# A minibinder and an SCP domain-containing protein

The target was an SCP domain-containing protein from Bacteroidota.

Target sequence: MNRFLQACLCIFLFITSCEKNSEVQSENLQPTPASVGLNSELVLKLVNEKRSAGCNCGTTAMPPVAALKWNNLLAAAALAHSKDMDANNYFSHTSPDGRNAGDRITAAGYKWMAYGENIAAGQPTEQAVFDAWINSEGHCKNIMSAGFNELGAAKAGKYWTQEFGRQ

Starting binder sequence: NKILDAVLEFLGSGKVLRILEKEIKKMNKEEKKEMAKIVRKLIKKLEKILKKLEKSEDQSEETKKIIKVLQVIIAILYNVLEELQEQQ

A model of the two together, with the target as the first chain:
Amino acid sequence: MNRFLQACLCIFLFITSCEKNSEVQSENLQPTPASVGLNSELVLKLVNEKRSAGCNCGTTAMPPVAALKWNNLLAAAALAHSKDMDANNYFSHTSPDGRNAGDRITAAGYKWMAYGENIAAGQPTEQAVFDAWINSEGHCKNIMSAGFNELGAAKAGKYWTQEFGRQ
Amino acid sequence: NKILDAVLEFLGSGKVLRILEKEIKKMNKEEKKEMAKIVRKLIKKLEKILKKLEKSEDQSEETKKIIKVLQVIIAILYNVLEELQEQQ
Repeated sequence: MNRFLQACLCIFLFITSCEKNSEVQSENLQPTPASVGLNSELVLKLVNEKRSAGCNCGTTAMPPVAALKWNNLLAAAALAHSKDMDANNYFSHTSPDGRNAGDRITAAGYKWMAYGENIAAGQPTEQAVFDAWINSEGHCKNIMSAGFNELGAAKAGKYWTQEFGRQ
Repeated sequence: NKILDAVLEFLGSGKVLRILEKEIKKMNKEEKKEMAKIVRKLIKKLEKILKKLEKSEDQSEETKKIIKVLQVIIAILYNVLEELQEQQ
């Protein structure tokens, strides 16, 4: 408890020293219509490079595993979830309607035998979100899991979603 | 500014996130619930500050670095929030 609060306080102190006030026109940062809001080729490349090389997820050694293939149904589920989080201002694996990632993937038409989900918010680029996920043990284990053979991903607003699956 | 560069490198290294994840694993359900409330409030406050900086007429290299540092901090806090909200 105290160590967690100390880490949070250190982060807060950095912020208070960095605040500035001014008025500037905001950039028009909109995702393209009918897209997944990210560079899907880059996302798949980053994931498959790591899967090919193996890595440590936290303290767990994860051996090399087979490459994932992109799946558009998983991507559609990812996009729907990122859009839902953006529209309803929440951040969770559980949608307000009570559905989990498996339910959403099923609703997109994906008949899964296994699934996993990574979410993130606030990273500005595909590389930044990938680095954050790899440096998080649970997210890293999803990326490196031999249980999945397919991937879809999307970004809407500040929200990133990866859906992993096996049919 | 060399201080801001050092801060950004440290935050981007993943060390802060790994430390926070280890501490979250030690918490019980009630502690996680209370911490999640605090983290949500902090995220909201930091996002307000970030929006003000992004609207700033001062878009110097120093201001851009401050924005990047704040973006990384907010992203770390979202990951912390996800961990706090996960079931045991």

Every structure and outcome described here came from prediction rather than measurement.

## Binder helices 3 and 4

The first candidate carried E47D, which shortened an acidic side chain in helix 3 of the binder. Glu47 formed a salt bridge with Lys158 of the target. The mutation made no appreciable difference to predicted complex formation, and the starting design remained the parent sequence. Asp47 only grazed the lysine, and the binder shifted on the target. Aspartate has less reach than glutamate but the same charge, so some attraction may have survived.

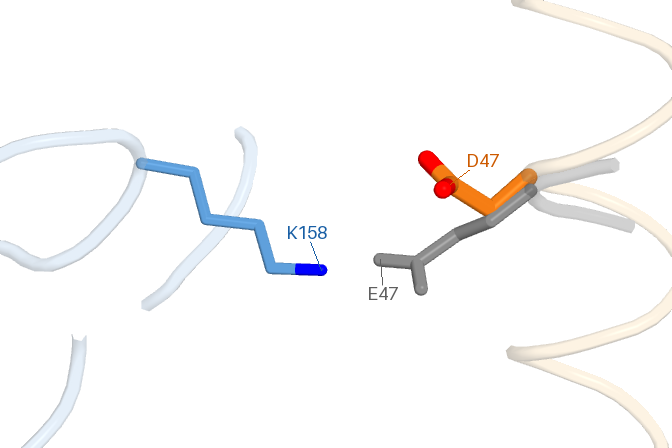
E47D beside target Lys158, with the old side chain in gray, the new one in orange and the target residue in blue. Here and below, any dashes link polar atoms that lie close in one sampled model; the text follows the consensus of the predictions, so the two can differ.

The mutation V80A removed two methyl groups from a helix 4 residue that rested against target Phe4. The candidate was predicted to be a far better binder, and it became the parent sequence. Ala80 made no consistent contact with the target in this model, so no new interaction at that position explained the gain. Valine may have crowded the aromatic ring, or alanine, which suits a helix better than a beta-branched residue does, may have steadied helix 4.

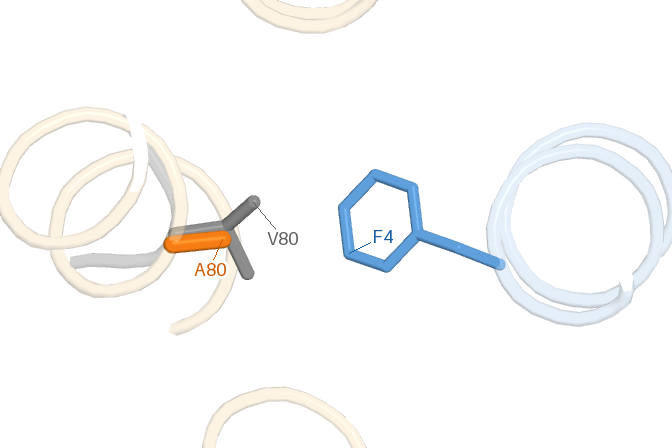
V80A shown with Phe4 of the target.

In helix 3, K52W put a large aromatic ring in place of Lys52, which had no regular contact with the target. Predicted binding afterward was about the same, and the mutation was not kept. The binder settled somewhat differently, but Trp52 found no lasting partner either, which suggested that the ring was not being buried at the interface.

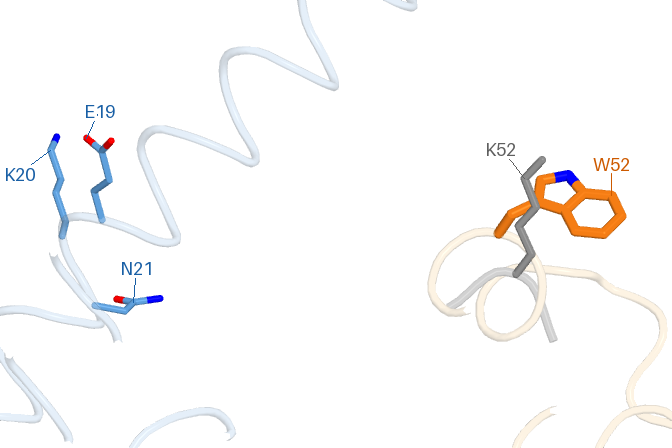
K52W near target Glu19, Lys20 and Asn21.

The next candidate carried Y78R in helix 4. Tyr78 lay against target Phe91, Ala121 and Lys158, and also formed a hydrogen bond with that lysine. As far as predicted binding went, the mutation was highly detrimental, and the parent sequence kept its tyrosine. The variant could not be placed reliably on the target, so its contacts were unknown. Arginine probably made a poor substitute for a ring among nonpolar neighbors, and it would have brought a positive charge close to the lysine.

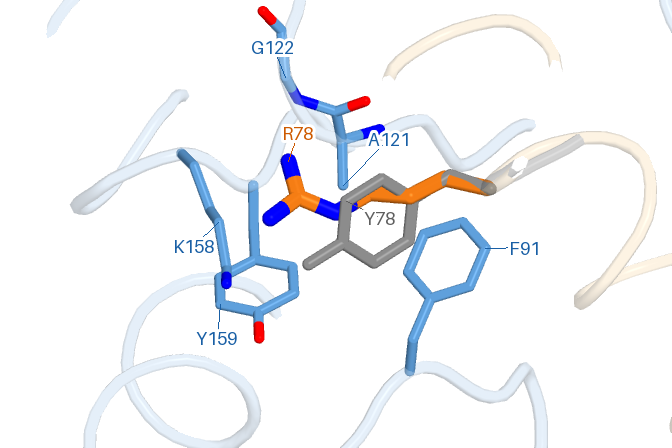
Y78R superimposed on the parent's pose, with target Phe91, Ala121, Gly122, Lys158 and Tyr159.

With K55M, an uncharged side chain replaced Lys55, a helix 3 residue with no steady partner on the target. This appeared to leave predicted affinity lower, and the candidate was set aside. Met55 was likewise without a partner, although the binder changed position. The contacts did not explain the loss.

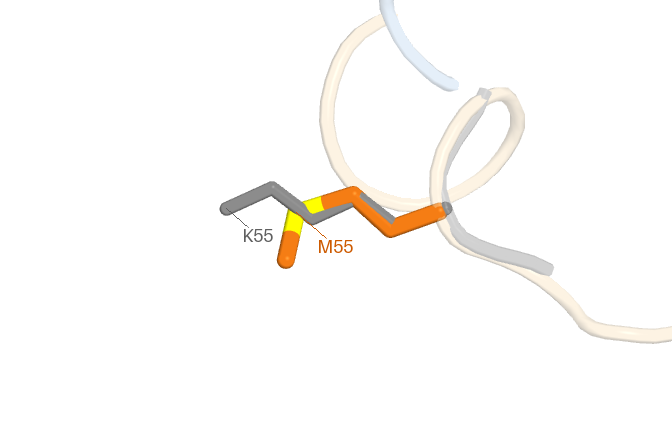
K55M with the parent laid onto the new pose and no target residue near enough to draw.

## Binder helix 1 and the end of helix 4

The mutation A6I enlarged a nonpolar side chain in helix 1, where Ala6 made no sustained contact with the target. The computed verdict was an improved binder, and Ile6 joined Ala80 in the parent sequence. The isoleucine did not engage the target either. Better packing within the binder was one possible cause, but the interface contacts offered no evidence for it.

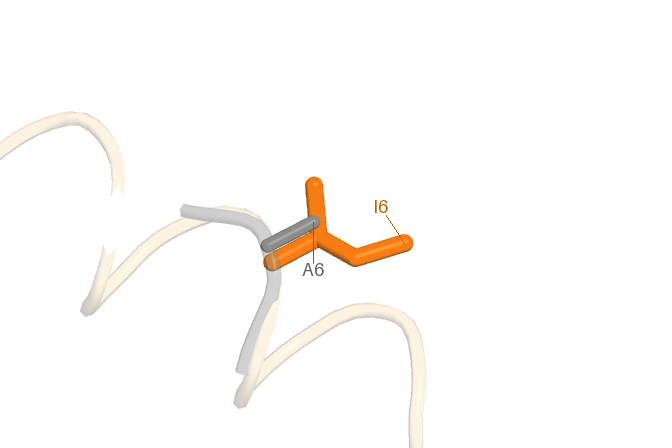
A6I in the binder, with no target residue within drawing distance.

Toward the end of helix 4, L81F placed an aromatic ring where Leu81 only brushed target Phe91. The predicted consequence for complex formation was a loss, so leucine stayed. Phe81 did pack against the target ring, but the added contact did not make a better design. The bulkier residue may have disturbed the fit of binder Tyr78 and Glu82, which leaned on the same phenylalanine.

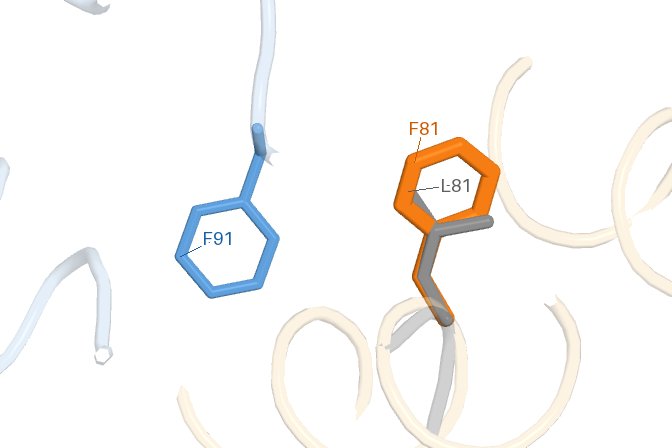
L81F and target Phe91, with the parent superimposed on the new pose.

## Binder helix 2 and the polar contacts across the interface

The R18Q candidate removed a positive charge from helix 2, where Arg18 formed a hydrogen bond with target Asn135. The prediction pointed to a roughly neutral change, and the parent sequence was left alone. Gln18 formed a hydrogen bond with the backbone of the same asparagine. The charge therefore seemed dispensable when a flexible polar side chain could still reach this part of the target.

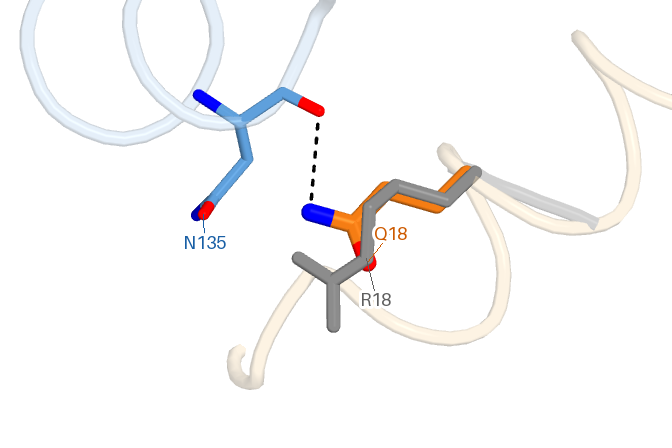
R18Q alongside target Asn135.

One position earlier, L17Q introduced an amide in place of Leu17, which nestled against target Ala132 and Ser136. Binding after this mutation was predicted to be much weaker, and leucine was retained. Gln17 made a hydrogen bond to the backbone of target Ala132 but did not reproduce the packing. That bond probably could not repay both the lost nonpolar contact and the cost of taking an amide out of water.

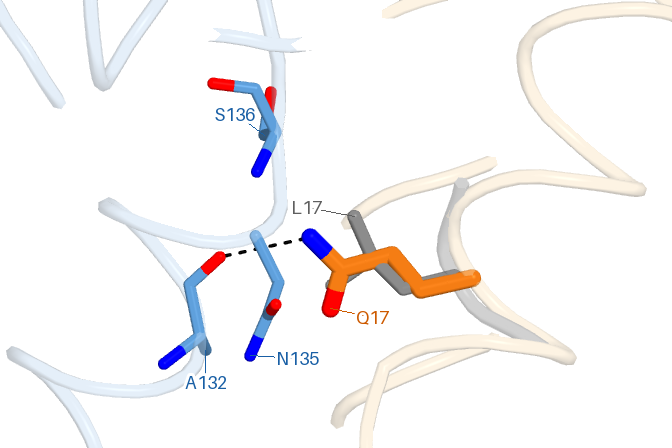
L17Q with target Ala132, Asn135 and Ser136, the parent overlaid on the new pose.

In helix 4, E82Q exchanged a carboxylate for an amide of almost the same shape. Glu82 sat among target Phe91, His93, Ile119 and His139 and formed hydrogen bonds with both histidines. For predicted binding to the target, the exchange was severely detrimental, and it was not adopted. No dependable model of the complex emerged. Since size had hardly changed, the histidine pair probably favored the negative charge, or two oxygen atoms that could each accept a hydrogen bond.

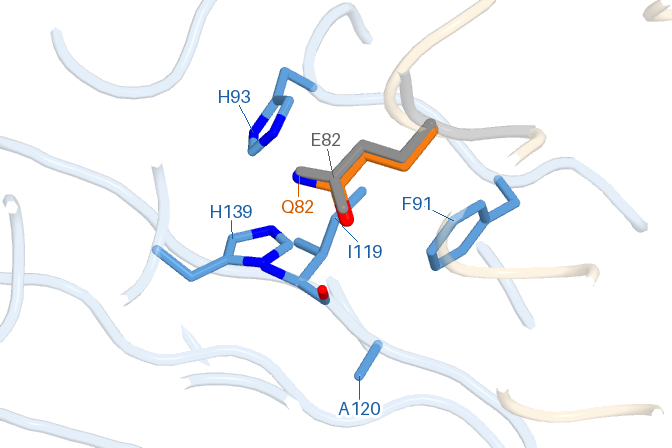
E82Q laid onto the parent's pose among target Phe91, His93, Ile119, Ala120 and His139.

The mutation R18Y put tyrosine in place of the helix 2 arginine that was hydrogen-bonded to target Asn135. It seemed to leave computed affinity far lower, and Arg18 remained. Tyr18 had no persistent contact with the target, although binder Leu17 now pressed against the asparagine. Taken with R18Q, this suggested that the hydrogen bond mattered, and that a rigid ring could not position its polar group as arginine or glutamine could.

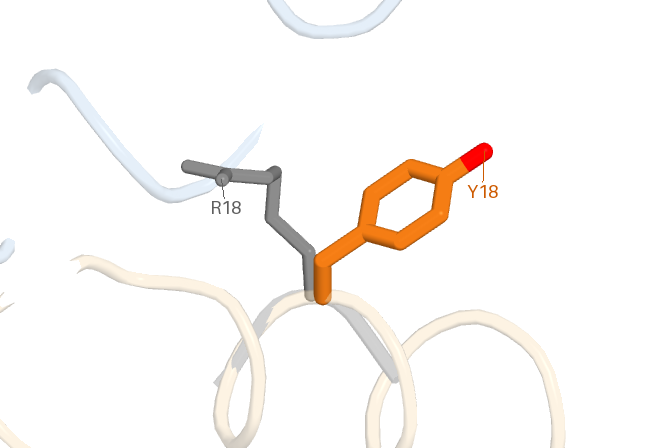
R18Y with the parent fitted onto the new pose and no target residue close enough to show.

The E47I candidate placed a branched hydrocarbon in helix 3, at the site of the salt bridge between binder Glu47 and target Lys158. The predicted verdict was a greatly impaired binder, and the parent sequence stood. The variant had no trustworthy placement on the target. Because aspartate had been tolerated with only a marginal contact, keeping a negative or at least polar group near the lysine appeared more important than the exact geometry of the bridge.

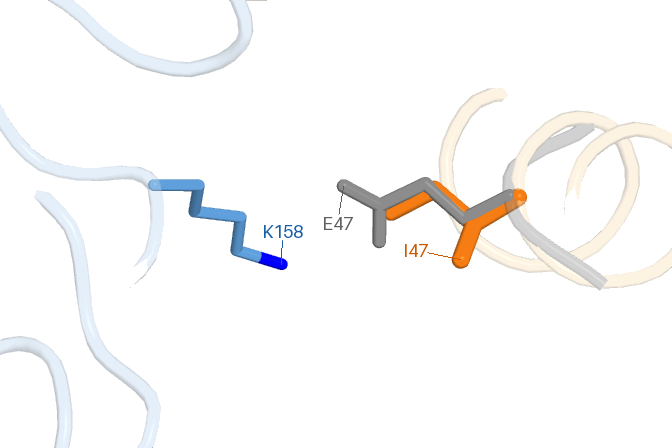
E47I overlaid on the parent's pose next to target Lys158.

Back in helix 2, E21H substituted an imidazole ring for a carboxylate. Glu21 lay against target Ser136 and formed hydrogen bonds with that serine and with the backbone of target Glu137. The result was a large loss in predicted complex formation, and the mutation was discarded. The bound arrangement was too uncertain for contacts to be assigned. Histidine, bulkier and mostly uncharged, probably could not satisfy both partners at once.

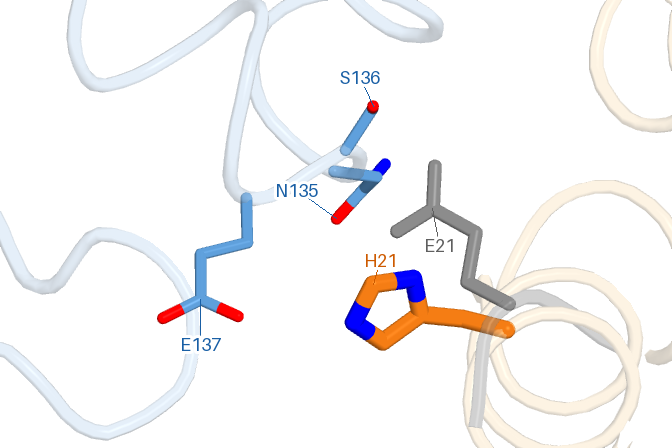
E21H placed on the parent's pose with target Asn135, Ser136 and Glu137.

## Around target Asn135, Glu19 and Ser136

The mutation G14D added an acidic side chain to the binder loop before helix 2, where Gly14 lightly touched target Asn135. This candidate was expected to be a far worse binder, so glycine was kept. Asp14 packed against the asparagine, but the binder moved, and its Leu17 lost contact with target Ser136 while its Arg18 lost the hydrogen bond to target Asn135. Glycine probably allowed a close approach, or a loop conformation, that aspartate could not accommodate.

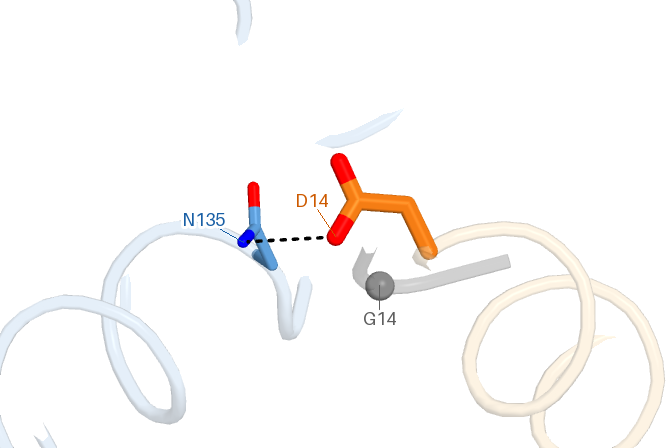
G14D together with target Asn135.

Nearby in helix 1, G12K gave a long, basic side chain to Gly12, which had no stable contact with the target. Modelled binding was stronger, and Lys12 entered the parent sequence alongside Ile6 and Ala80. The lysine made only glancing contact with target Asn135, which hardly accounted for the gain. Replacing a flexible glycine may instead have stabilized the helix.

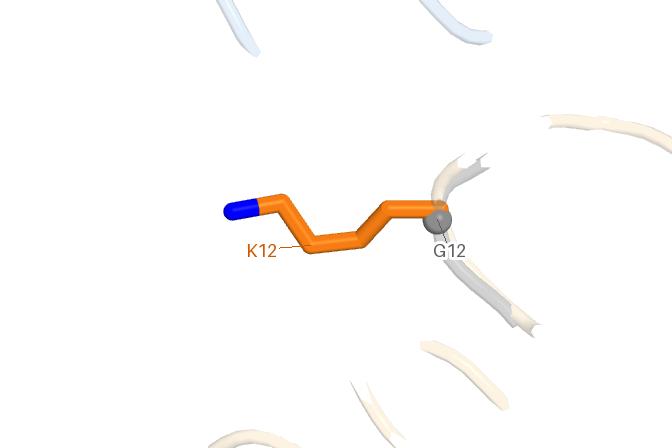
G12K with the parent aligned to the new pose and no target residue near enough to include.

The K52H candidate revisited helix 3, where Lys52 of the current parent sequence now formed a salt bridge with target Glu19. In terms of predicted binding, the mutation was about neutral, and it was not carried forward. His52 lost the bridge and gained no regular contact in its place. The ion pair apparently contributed little, as is common for charges that water can solvate.

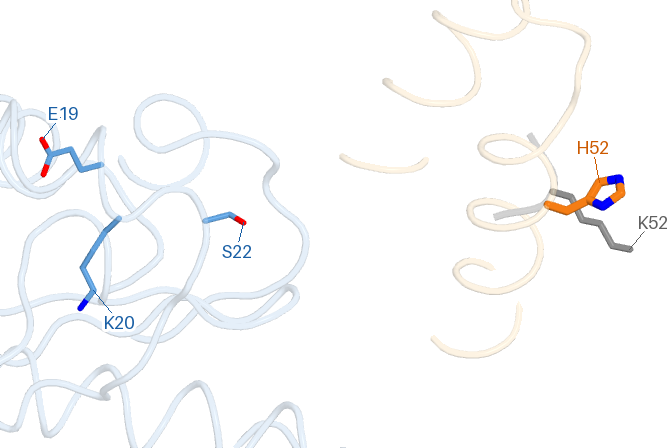
K52H near target Glu19, Lys20 and Ser22.

With E21T, a short hydroxyl-bearing residue replaced binder Glu21, which packed against target Ser136 and was hydrogen-bonded to it and to the backbone of target Glu137. The mutation appeared to leave predicted affinity much lower, and glutamate stayed. No convincing bound arrangement was found. As with histidine, polarity alone seemed insufficient, and the site probably depended on the reach and charge of glutamate.

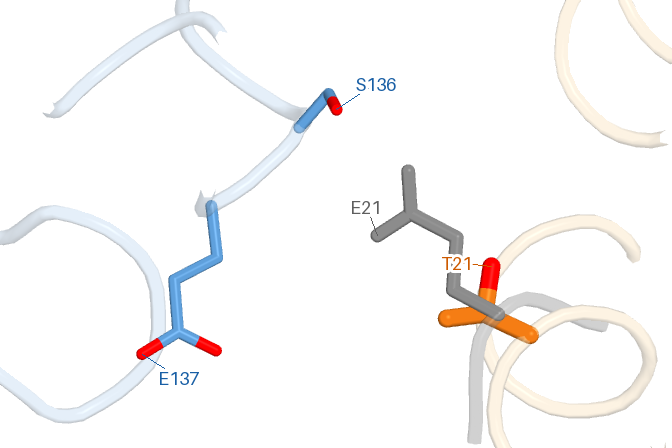
E21T shown with target Ser136 and Glu137.

## The interface as a whole

The best design combined V80A, A6I and G12K, and was predicted to bind far better than the starting binder.

Final binder sequence: NKILDIVLEFLKSGKVLRILEKEIKKMNKEEKKEMAKIVRKLIKKLEKILKKLEKSEDQSEETKKIIKVLQVIIAILYNALEELQEQQ

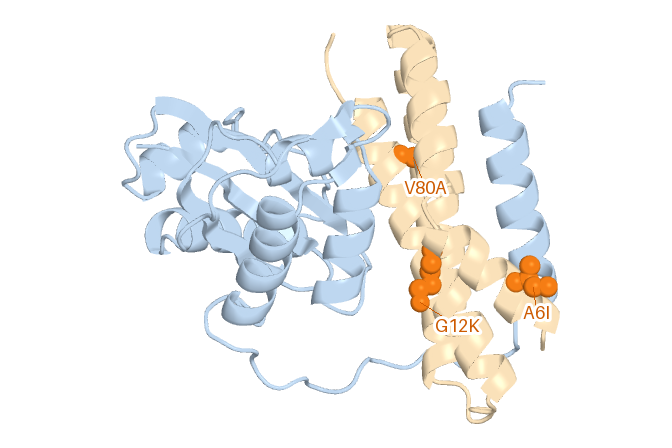
The final complex, with the target in pale blue, the binder in pale orange and the side chains changed by A6I, G12K and V80A as orange spheres.

The predictions favored a binder that covered two different surfaces. The first was the target's hydrophobic N-terminal helix, where binder Leu20, Ile24, Met27, Met35 and Val39 surrounded target Phe4, and binder Leu46, Ile49, Leu70 and Ile73 met target Ile15. These binder positions were not varied, so their individual importance remained untested. Binder Ala80 also touched target Phe4 in the final model, and there the small side chain was strongly preferred to valine.

The second surface mixed packing with specific polar chemistry. The predictions favored a binder with glutamate at position 82 for target His93 and His139, tyrosine at 78 for target Phe91, Ala121 and Lys158, and either acidic residue at 47 near that lysine. Along binder helix 2, they favored a nonpolar leucine at 17, a flexible hydrogen-bonding residue such as arginine or glutamine at 18, and glutamate at 21 for target Ser136 and Glu137.

Away from the main contacts, the predictions preferred isoleucine at binder position 6 and lysine at 12 and 55, while position 52 tolerated both replacements tried. They argued against removing the carboxylates at 21, 47 and 82, and against a positive charge at 78, an amide at 17 or an aromatic ring at 18. They also disfavored aspartate in place of binder Gly14 and phenylalanine in place of binder Leu81, even though each larger side chain made more contact with the target.